Scientist: One aspartate stands out on this target. It sits in a loop beside a second aspartate, at the edge of a site made mostly of strands, and several binder side chains converge on it. The target is a Cupin 2 conserved barrel domain-containing protein from Gammaproteobacteria, possibly one domain of it, and the binder is a nanobody. Here are the starting sequences, both numbered straight along the chain.

Target: MTIEELEADWSRRGFSFGIGIIKANDGIKEAVHDDVNELVLMESGEYEFTLGGKTFLQEGNVEVLIPVGTTHSIKNLGAKDSKIYYGYKPK
Starting nanobody: QVQLVESGGGLVQPGGSLRLSCAASRSLSSFRRMGWYRQAPGKERESVASHYEGLSTLYADSVKGRFTISRDNAKNTVYLQMNSLKPEDTAVYYCTTIDREYYRSSWGQGTQVTVSS

Predicted complex (target, then binder):
Amino acid sequence: MTIEELEADWSRRGFSFGIGIIKANDGIKEAVHDDVNELVLMESGEYEFTLGGKTFLQEGNVEVLIPVGTTHSIKNLGAKDSKIYYGYKPK
Amino acid sequence: QVQLVESGGGLVQPGGSLRLSCAASRSLSSFRRMGWYRQAPGKERESVASHYEGLSTLYADSVKGRFTISRDNAKNTVYLQMNSLKPEDTAVYYCTTIDREYYRSSWGQGTQVTVSS
């Protein structure tokens, strides 16, 4: 799926679309969005997710929904920076 | 690294007002999200007021109509005006940002707001 196709798909579902970099051995920590649902899709690689207090390994190239009000952390376990696509939809 | 410095917290009676400030070490245009979270003792952090790039400003239902987020771009400062405060608003309030280029958050040290008679 191209970036343009992904953006179009998320737009049809009511989500915004942004592109960022999730740095090696870094990421977002203890974020919570009580006002939006969030979609994330990282490049291929391995990531450590914490959602609602539960921590697990997550492969890249898999869309993940972070429901409204869910405290979350995402860490890039890889040795290289990677792309992350993120989208927000008001509740 | 972005530095965020909150101020303006304190003790206030129910029905009172406070204005929180968050001075950022970079231009506010460098963030895709700016906002305020709070955490009460024994509770999870919750988003209070948020500005997301590409969306209108969002407020938690519990504060809608009472709290207003605003900013002064020239001072790299984000504000939270809190009116009609209730004991349930007692928490540590954190200024948070998400960088436009990088998917990572920055957090201030927090400022205590206590609403008590």

Which residues meet at that spot?

Colleague: The aspartate is D35 on the target. In the starting design, the binder's S50 and Y52 both hydrogen-bond to it, and L58 lies against it. Nearby, the binder's R32 covers the target's Y86, L55 touches P90, and Y103 reaches into a greasy patch around I28. The structures are models, and any change in binding is a computed forecast, not something observed at the bench. Whether any of these designs really binds is unknown.

Scientist: Take the second CDR loop first, with L to P at position 55. The leucine rests against the target's P90. What does proline do there?

Colleague: Predicted binding is strongly reduced, so the starting design remains the parent. The model can't place this variant with any certainty, which leaves no contacts to read. Proline restricts the backbone, and that may not suit this part of the loop.

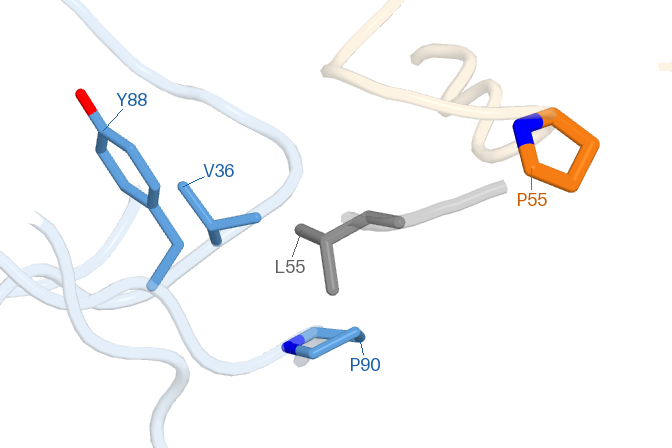
Close-up of L to P at position 55, laid onto the earlier design's pose, with the old side chain in gray, the new one in orange and target residues V36, Y88 and P90 in blue. Each close-up shows one of several predicted models, with close polar atoms joined by dashes; the description keeps to bonds found in a majority of the models.

Scientist: Next is M to V at position 34, in the first CDR. The methionine has no lasting contact with the target. Can the substitution matter at all?

Colleague: It seems to: predicted binding is improved, and the valine version becomes the parent. V34 doesn't touch the target either. The visible difference is at the binder's R32, which now lies against the target's Y88 as well as Y86. The effect is probably indirect, through a smaller side chain inside the binder, but the contacts don't prove it.

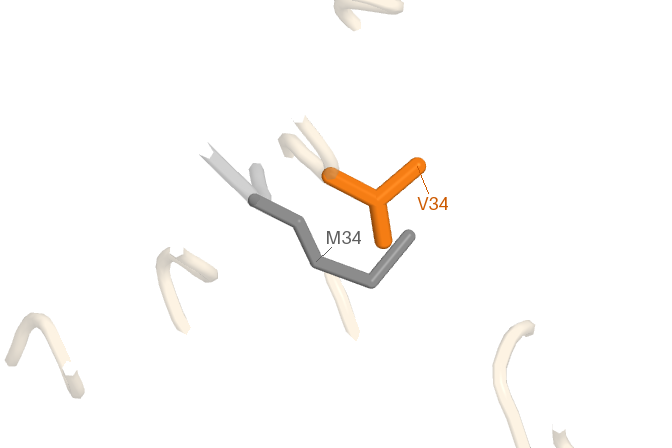
Close-up of M to V at position 34, with no target residue close enough to be drawn.

Scientist: Back to the second CDR, for G to A at position 54. The glycine only grazes the target's S16. What does one extra methyl group do?

Colleague: Predicted binding is reduced, and the parent stays. A54 grazes S16 just as the glycine did, so the contacts don't explain the drop.

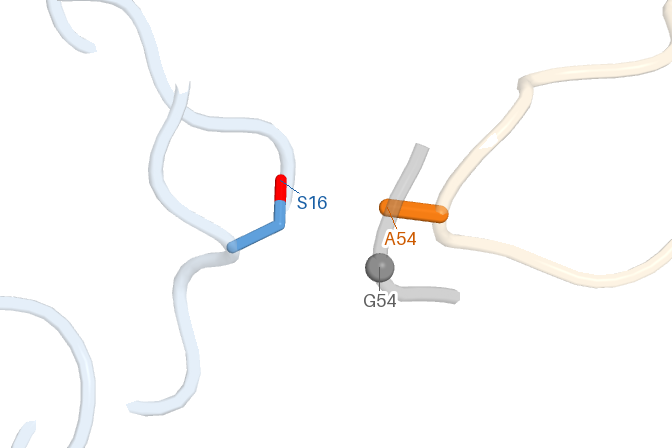
Close-up of G to A at position 54, with target residue S16.

Scientist: Now L to W at position 55. In the current parent, that leucine touches the target's S16, Y88 and P90. Does a large aromatic ring cover them better?

Colleague: The forecast goes the other way, with predicted binding strongly reduced. The parent is kept. Again the model finds no placement it trusts, so there are no new contacts to compare. Tryptophan is much bulkier than leucine, and the space may not accommodate it.

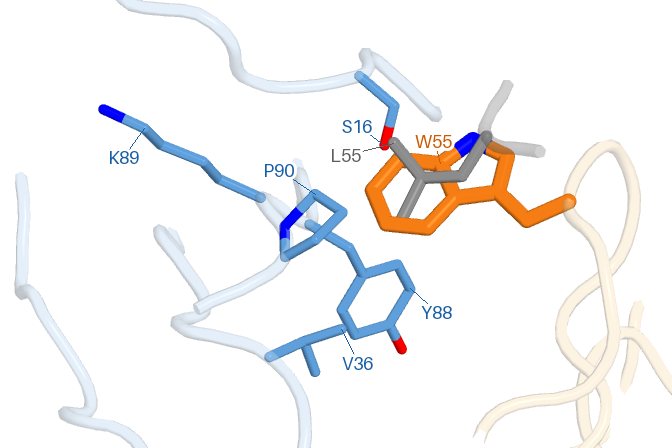
Close-up of L to W at position 55, with target residues S16, V36, Y88, K89 and P90.

Scientist: In the third CDR, consider R to D at position 100. The arginine lightly touches the target's I19, G20 and Y86. What happens when its charge is reversed?

Colleague: Predicted binding is reduced, so the arginine stays. D100 grazes only G20. Elsewhere, the binder's Y37 gains a hydrogen bond and contact with the target's D34, while Y103 lets go of I74. Losing the positive charge may be what hurts, though such light contacts are thin evidence.

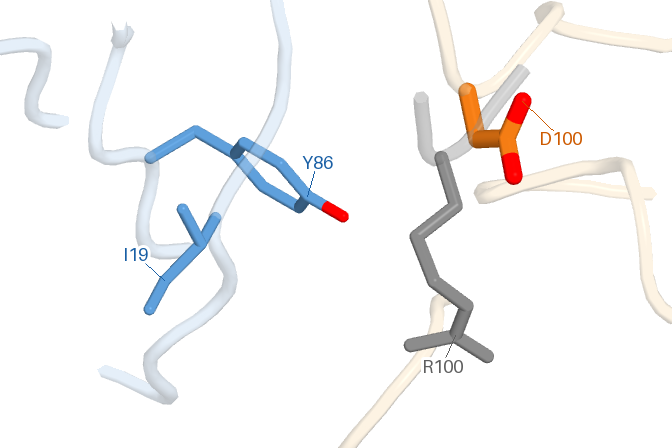
Close-up of R to D at position 100, with target residues I19 and Y86.

Scientist: Then try R to Y at position 100, against the same light contacts. Is an uncharged aromatic any better suited to a spot near I19 and Y86?

Colleague: Not according to the model: predicted binding is reduced here too, and the parent is unchanged. Y100 brushes I19 and Y86, and Y103 again loses I74. An aromatic ring doesn't appear to replace the arginine, which would fit a role for its charge.

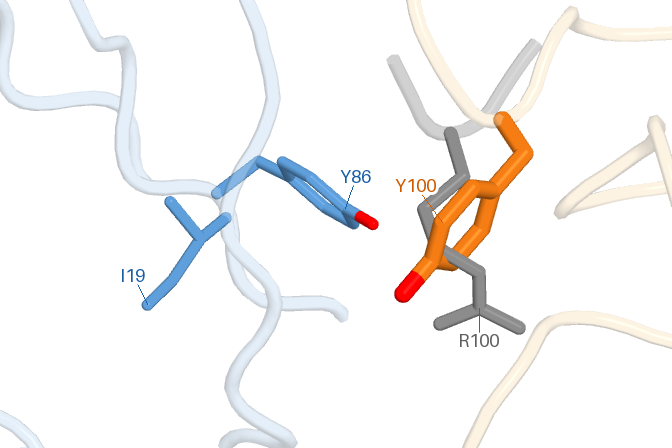
Close-up of R to Y at position 100, with target residues I19 and Y86.

Scientist: The next round puts proline in the second CDR, with T to P at position 57. The threonine has no steady contact with the target. Does the loop tolerate it?

Colleague: Yes, and predicted binding is improved, so P57 joins V34 in the parent. Yet the contact list gets shorter. P57 touches nothing on the target, S47 loses its backbone hydrogen bond to D34, and Y103 loses I74 and I84. A stiffer loop is one possible reason, but the contacts don't show where the gain comes from.

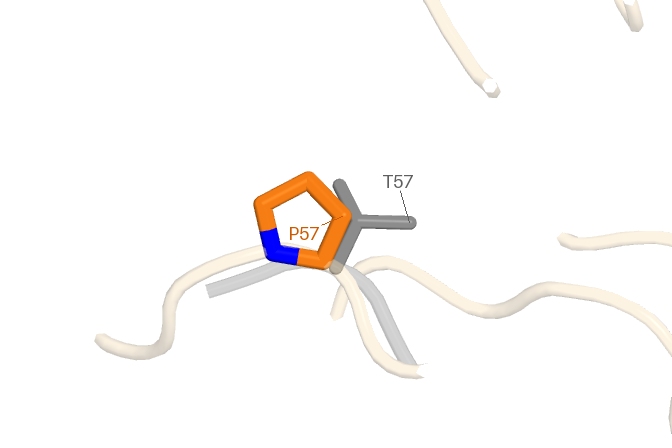
Close-up of T to P at position 57, with no target residue close enough to be drawn.

Scientist: Now R to K at position 32. The arginine lies against the target's Y86 and Y88 and hydrogen-bonds to Y88. Is keeping the positive charge enough?

Colleague: Not quite. Predicted binding is reduced and the parent holds, even though K32 makes the same listed contacts. Arginine's charged group is broader and flatter than lysine's, which may suit two tyrosines better.

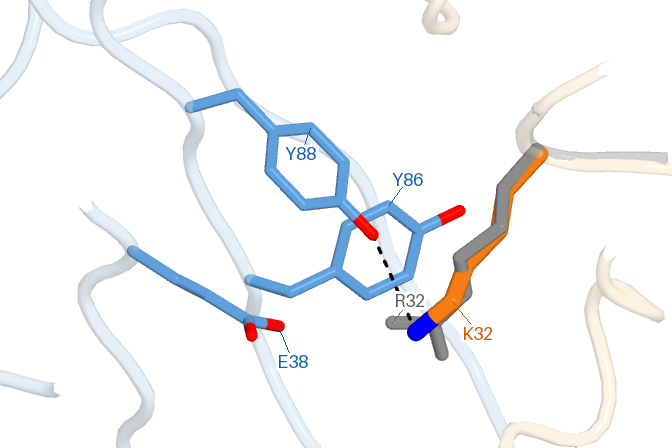
Close-up of R to K at position 32, with target residues E38, Y86 and Y88.

Scientist: If the tyrosines like a flat partner, what about R to W at position 32, replacing those same contacts?

Colleague: Predicted binding is strongly reduced, and the arginine stays. W32 does cover H33, Y86 and Y88, and the binder's Y103 gains contact with Y86. What goes missing is the hydrogen bond to Y88, along with the positive charge. Extra aromatic contact apparently doesn't make up for them.

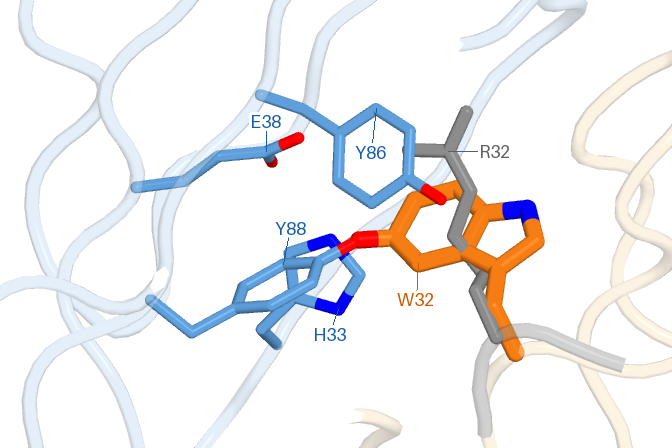
Close-up of R to W at position 32, with target residues H33, E38, Y86 and Y88.

Scientist: Next comes Y to D at position 102, in the third CDR. The tyrosine sits lightly beside the target's I21. Does an acid work there?

Colleague: The model says predicted binding is reduced, and the parent carries on as before. D102 shifts to a light touch on G27 and I28. A small charged group is a poor match for isoleucines, which may be the cause.

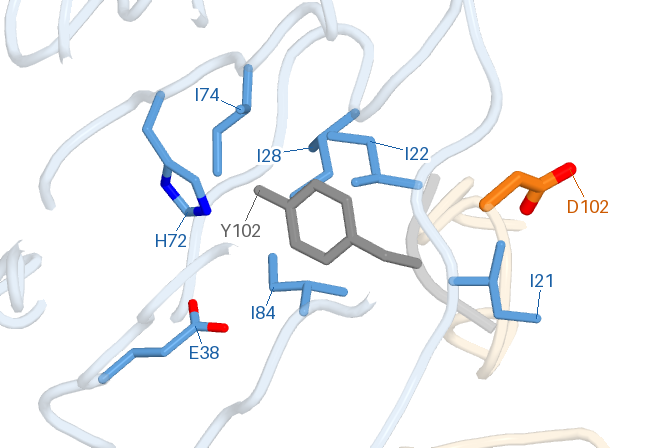
Close-up of Y to D at position 102, with target residues I21, I22, I28, E38, H72, I74 and I84.

Scientist: Its neighbor goes the opposite way: E to L at position 101. The glutamate rests against the target's I21. What does a greasy side chain do in its place?

Colleague: Predicted binding is improved, so L101 is carried forward with V34 and P57. The listed contact with I21 is now a hydrogen bond between the two backbones. Taking a negative charge away from a greasy neighbor is a plausible reason for the gain.

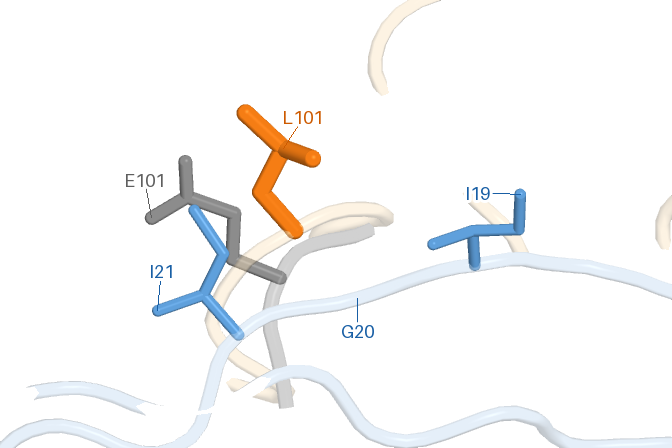
Close-up of E to L at position 101, with target residues I19, G20 and I21.

Scientist: With that new parent, return to position 100 for R to V. The arginine still only grazes I19, G20 and Y86. Does a compact greasy side chain fit now?

Colleague: Predicted binding is strongly reduced, and the parent keeps its arginine. V100 grazes only Y86, and the changes spread. R32 gains a salt bridge with the target's E38, Y52 moves from hydrogen-bonding H33 to lying against it, and E53 touches Y86. Meanwhile L101 loses its backbone bond to I21, and Y102 loses contact with I21. As with aspartate and tyrosine, the positive charge is gone.

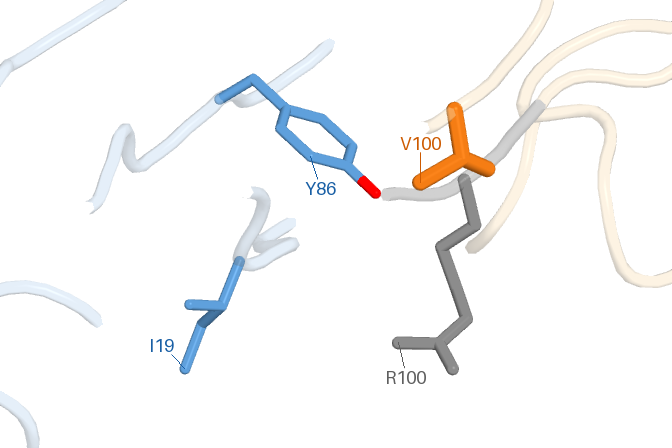
Close-up of R to V at position 100, with target residues I19 and Y86.

Scientist: R to F at position 32 is next, a smaller aromatic than tryptophan. The arginine still touches Y86 and Y88 and hydrogen-bonds to Y88. Does the size help?

Colleague: It doesn't rescue the idea: predicted binding is strongly reduced, and the parent stays. F32 keeps contact with both tyrosines but can't make the side-chain hydrogen bond. L101 swaps its backbone bond to I21 for side-chain contact, while Y102 loses I21. Y103 trades A31 for Y86. The missing polar, charged group remains the likeliest reason.

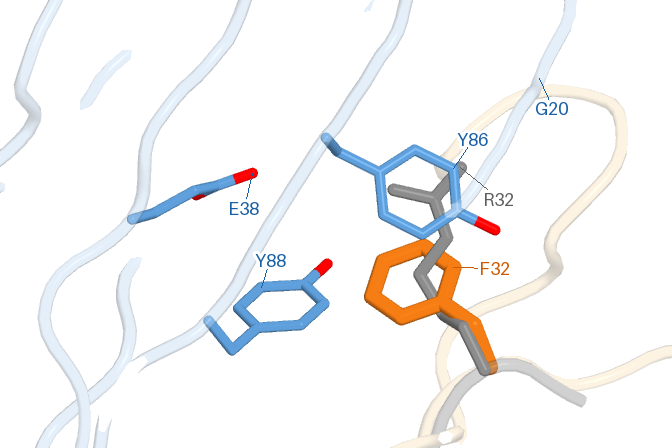
Close-up of R to F at position 32, with target residues G20, E38, Y86 and Y88.

Scientist: What about L to F at position 55, where the leucine now touches the target's Y88 and P90?

Colleague: Predicted binding is strongly reduced, with no change of parent. F55 touches S16, Y88 and P90, so it gains local contact, but the whole binder shifts. R32 bonds to Y86, Y37 to the backbone of V32, and S47 through its own backbone to D34. In exchange, E53 loses its bond to Y86, and Y103 loses both A31 and its hydrogen bond to H33. The larger ring may force that shift.

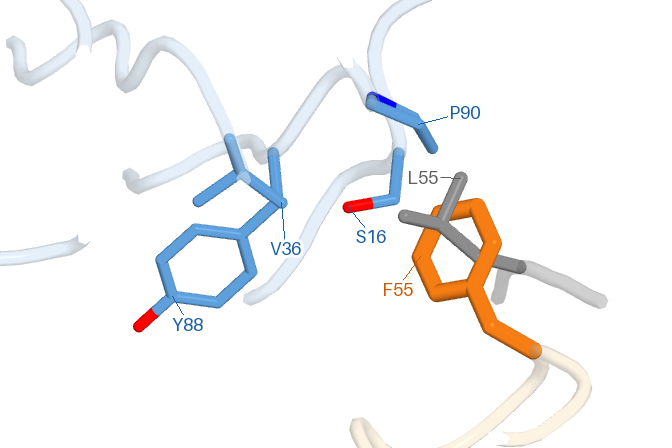
Close-up of L to F at position 55, with target residues S16, V36, Y88 and P90.

Scientist: One more at position 32: R to M, long and flexible but uncharged. The contacts at stake are still Y86 and Y88, with the hydrogen bond to Y88. Is length enough?

Colleague: Apparently not, since predicted binding is strongly reduced and the arginine is retained. M32 still lies against both tyrosines, without the hydrogen bond. Y103 bonds to E38 and touches I84 but gives up A31 and H33. R104 gains a salt bridge with D26, and Y102 loses I21. Once more, greasy contact without arginine's charge and polarity seems insufficient.

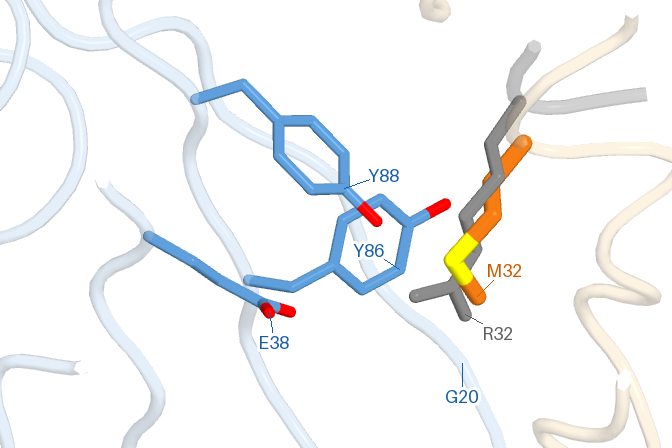
Close-up of R to M at position 32, with target residues G20, E38, Y86 and Y88.

Scientist: Now the residue that meets that aspartate: Y to F at position 52. The tyrosine hydrogen-bonds to H33 and D35 and lies against D35, V36 and Y88. Only a hydroxyl is removed. How much can that cost?

Colleague: A lot, in the model: predicted binding is strongly reduced, and the parent stands. F52 still covers H33, V36 and Y88, but both hydrogen bonds and the contact with D35 are gone. R104 gains a salt bridge with D26, which doesn't compensate. The hydroxyl is the only thing removed, so its polar bonds are the probable loss.

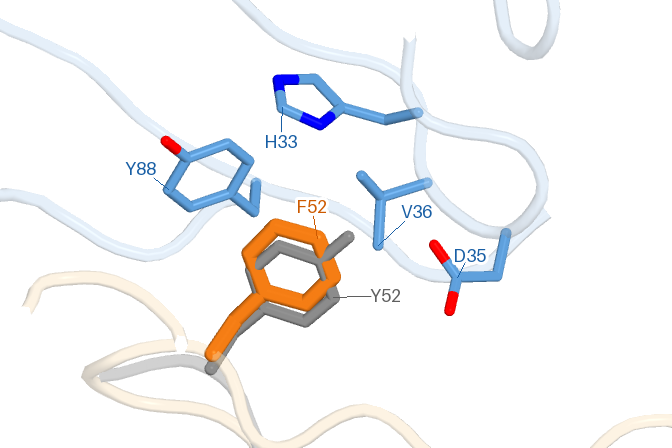
Close-up of Y to F at position 52, with target residues H33, D35, V36 and Y88.

Scientist: And Y to R at position 103? The tyrosine touches I28, A31 and H33 and hydrogen-bonds to H33.

Colleague: Predicted binding is strongly reduced, leaving the parent as it is. R103 has no lasting contact with the target. R32 picks up a salt bridge with E38, Y52 touches H33, and E53 bonds to S16 through its backbone. However, L101 loses its backbone bond to I21, and Y102 loses I21 and K23. A charged side chain probably sits badly beside I28 and A31.

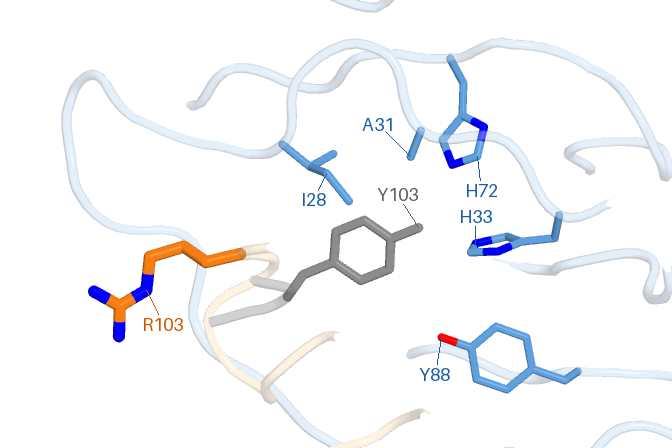
Close-up of Y to R at position 103, with target residues I28, A31, H33, H72 and Y88.

Scientist: Position 100 comes up again, with R to A. If the arginine only grazes I19, G20 and Y86, is trimming it harmless?

Colleague: The forecast says no. Predicted binding is strongly reduced, and the parent is kept. A100 grazes G20, I21 and Y86, while Y52 loses its bond to H33, L101 its backbone bond to I21, and Y102 its contact with I21. Loss of positive charge is common to all four replacements here, though that is still an inference.

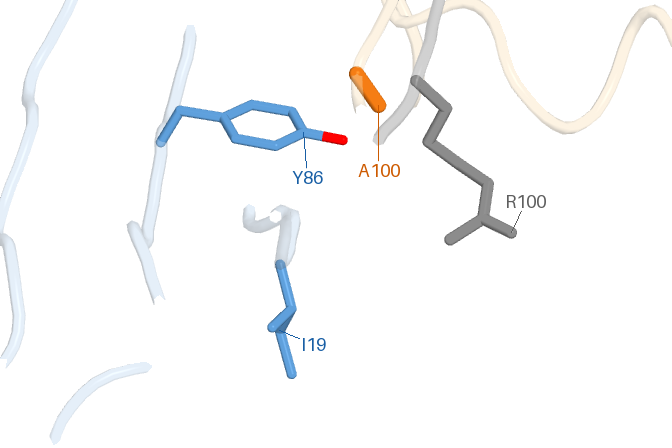
Close-up of R to A at position 100, with target residues I19 and Y86.

Scientist: Last, S to D at position 50. The serine hydrogen-bonds to the target's D35. Can an acid take over?

Colleague: Predicted binding is strongly reduced, and the parent survives. The model offers no placement firm enough to read contacts from. Two negative charges facing each other would be expected to repel, which is a reasonable explanation.

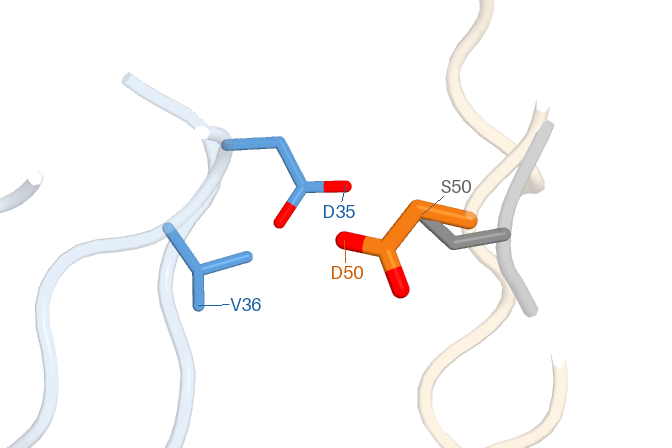
Close-up of S to D at position 50, laid onto the earlier design's pose, with target residues D35 and V36.

Scientist: So which design is the overall best?

Colleague: The one carrying V34, P57 and L101. Its predicted binding is strongly improved over the starting design, and the model is confident of its interface.

Final nanobody: QVQLVESGGGLVQPGGSLRLSCAASRSLSSFRRVGWYRQAPGKERESVASHYEGLSPLYADSVKGRFTISRDNAKNTVYLQMNSLKPEDTAVYYCTTIDRLYYRSSWGQGTQVTVSS

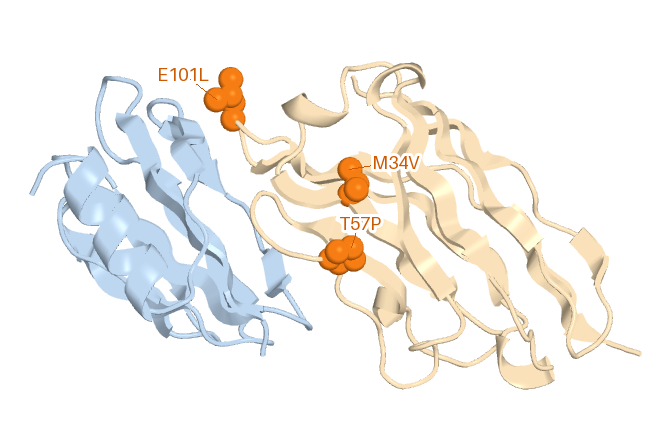
The whole final complex, with the target in pale blue, the binder in pale orange and the side chains that differ from the start as orange spheres.

Scientist: What does this target want from a binder, then?

Colleague: At the D35 edge, the predictions favor uncharged side chains that can hydrogen-bond. Y52 needs its hydroxyl, and S50 is favored over an acid. Against Y86 and Y88, they favor arginine at position 32. Lysine is the milder loss, while tryptophan, phenylalanine and methionine keep the greasy contact and still fall much further.

Scientist: And the rest of the surface?

Colleague: Near Y88 and P90, leucine at position 55 is favored over proline, tryptophan and phenylalanine, so more bulk isn't better. Along I21, I28 and A31, the predictions favor leucine at 101 over glutamate, and tyrosines at 102 and 103 over the charged residues tried. Arginine at 100 beats aspartate, tyrosine, valine and alanine, although its light contacts leave the reason open.

Scientist: What about positions that hardly touch the target?

Colleague: They still count. Valine at 34, proline at 57 and glycine at 54 are favored without a clear explanation from the contacts. What to avoid is an acid facing D35, a charge among the isoleucines, and a purely greasy side chain where R32 meets the tyrosines.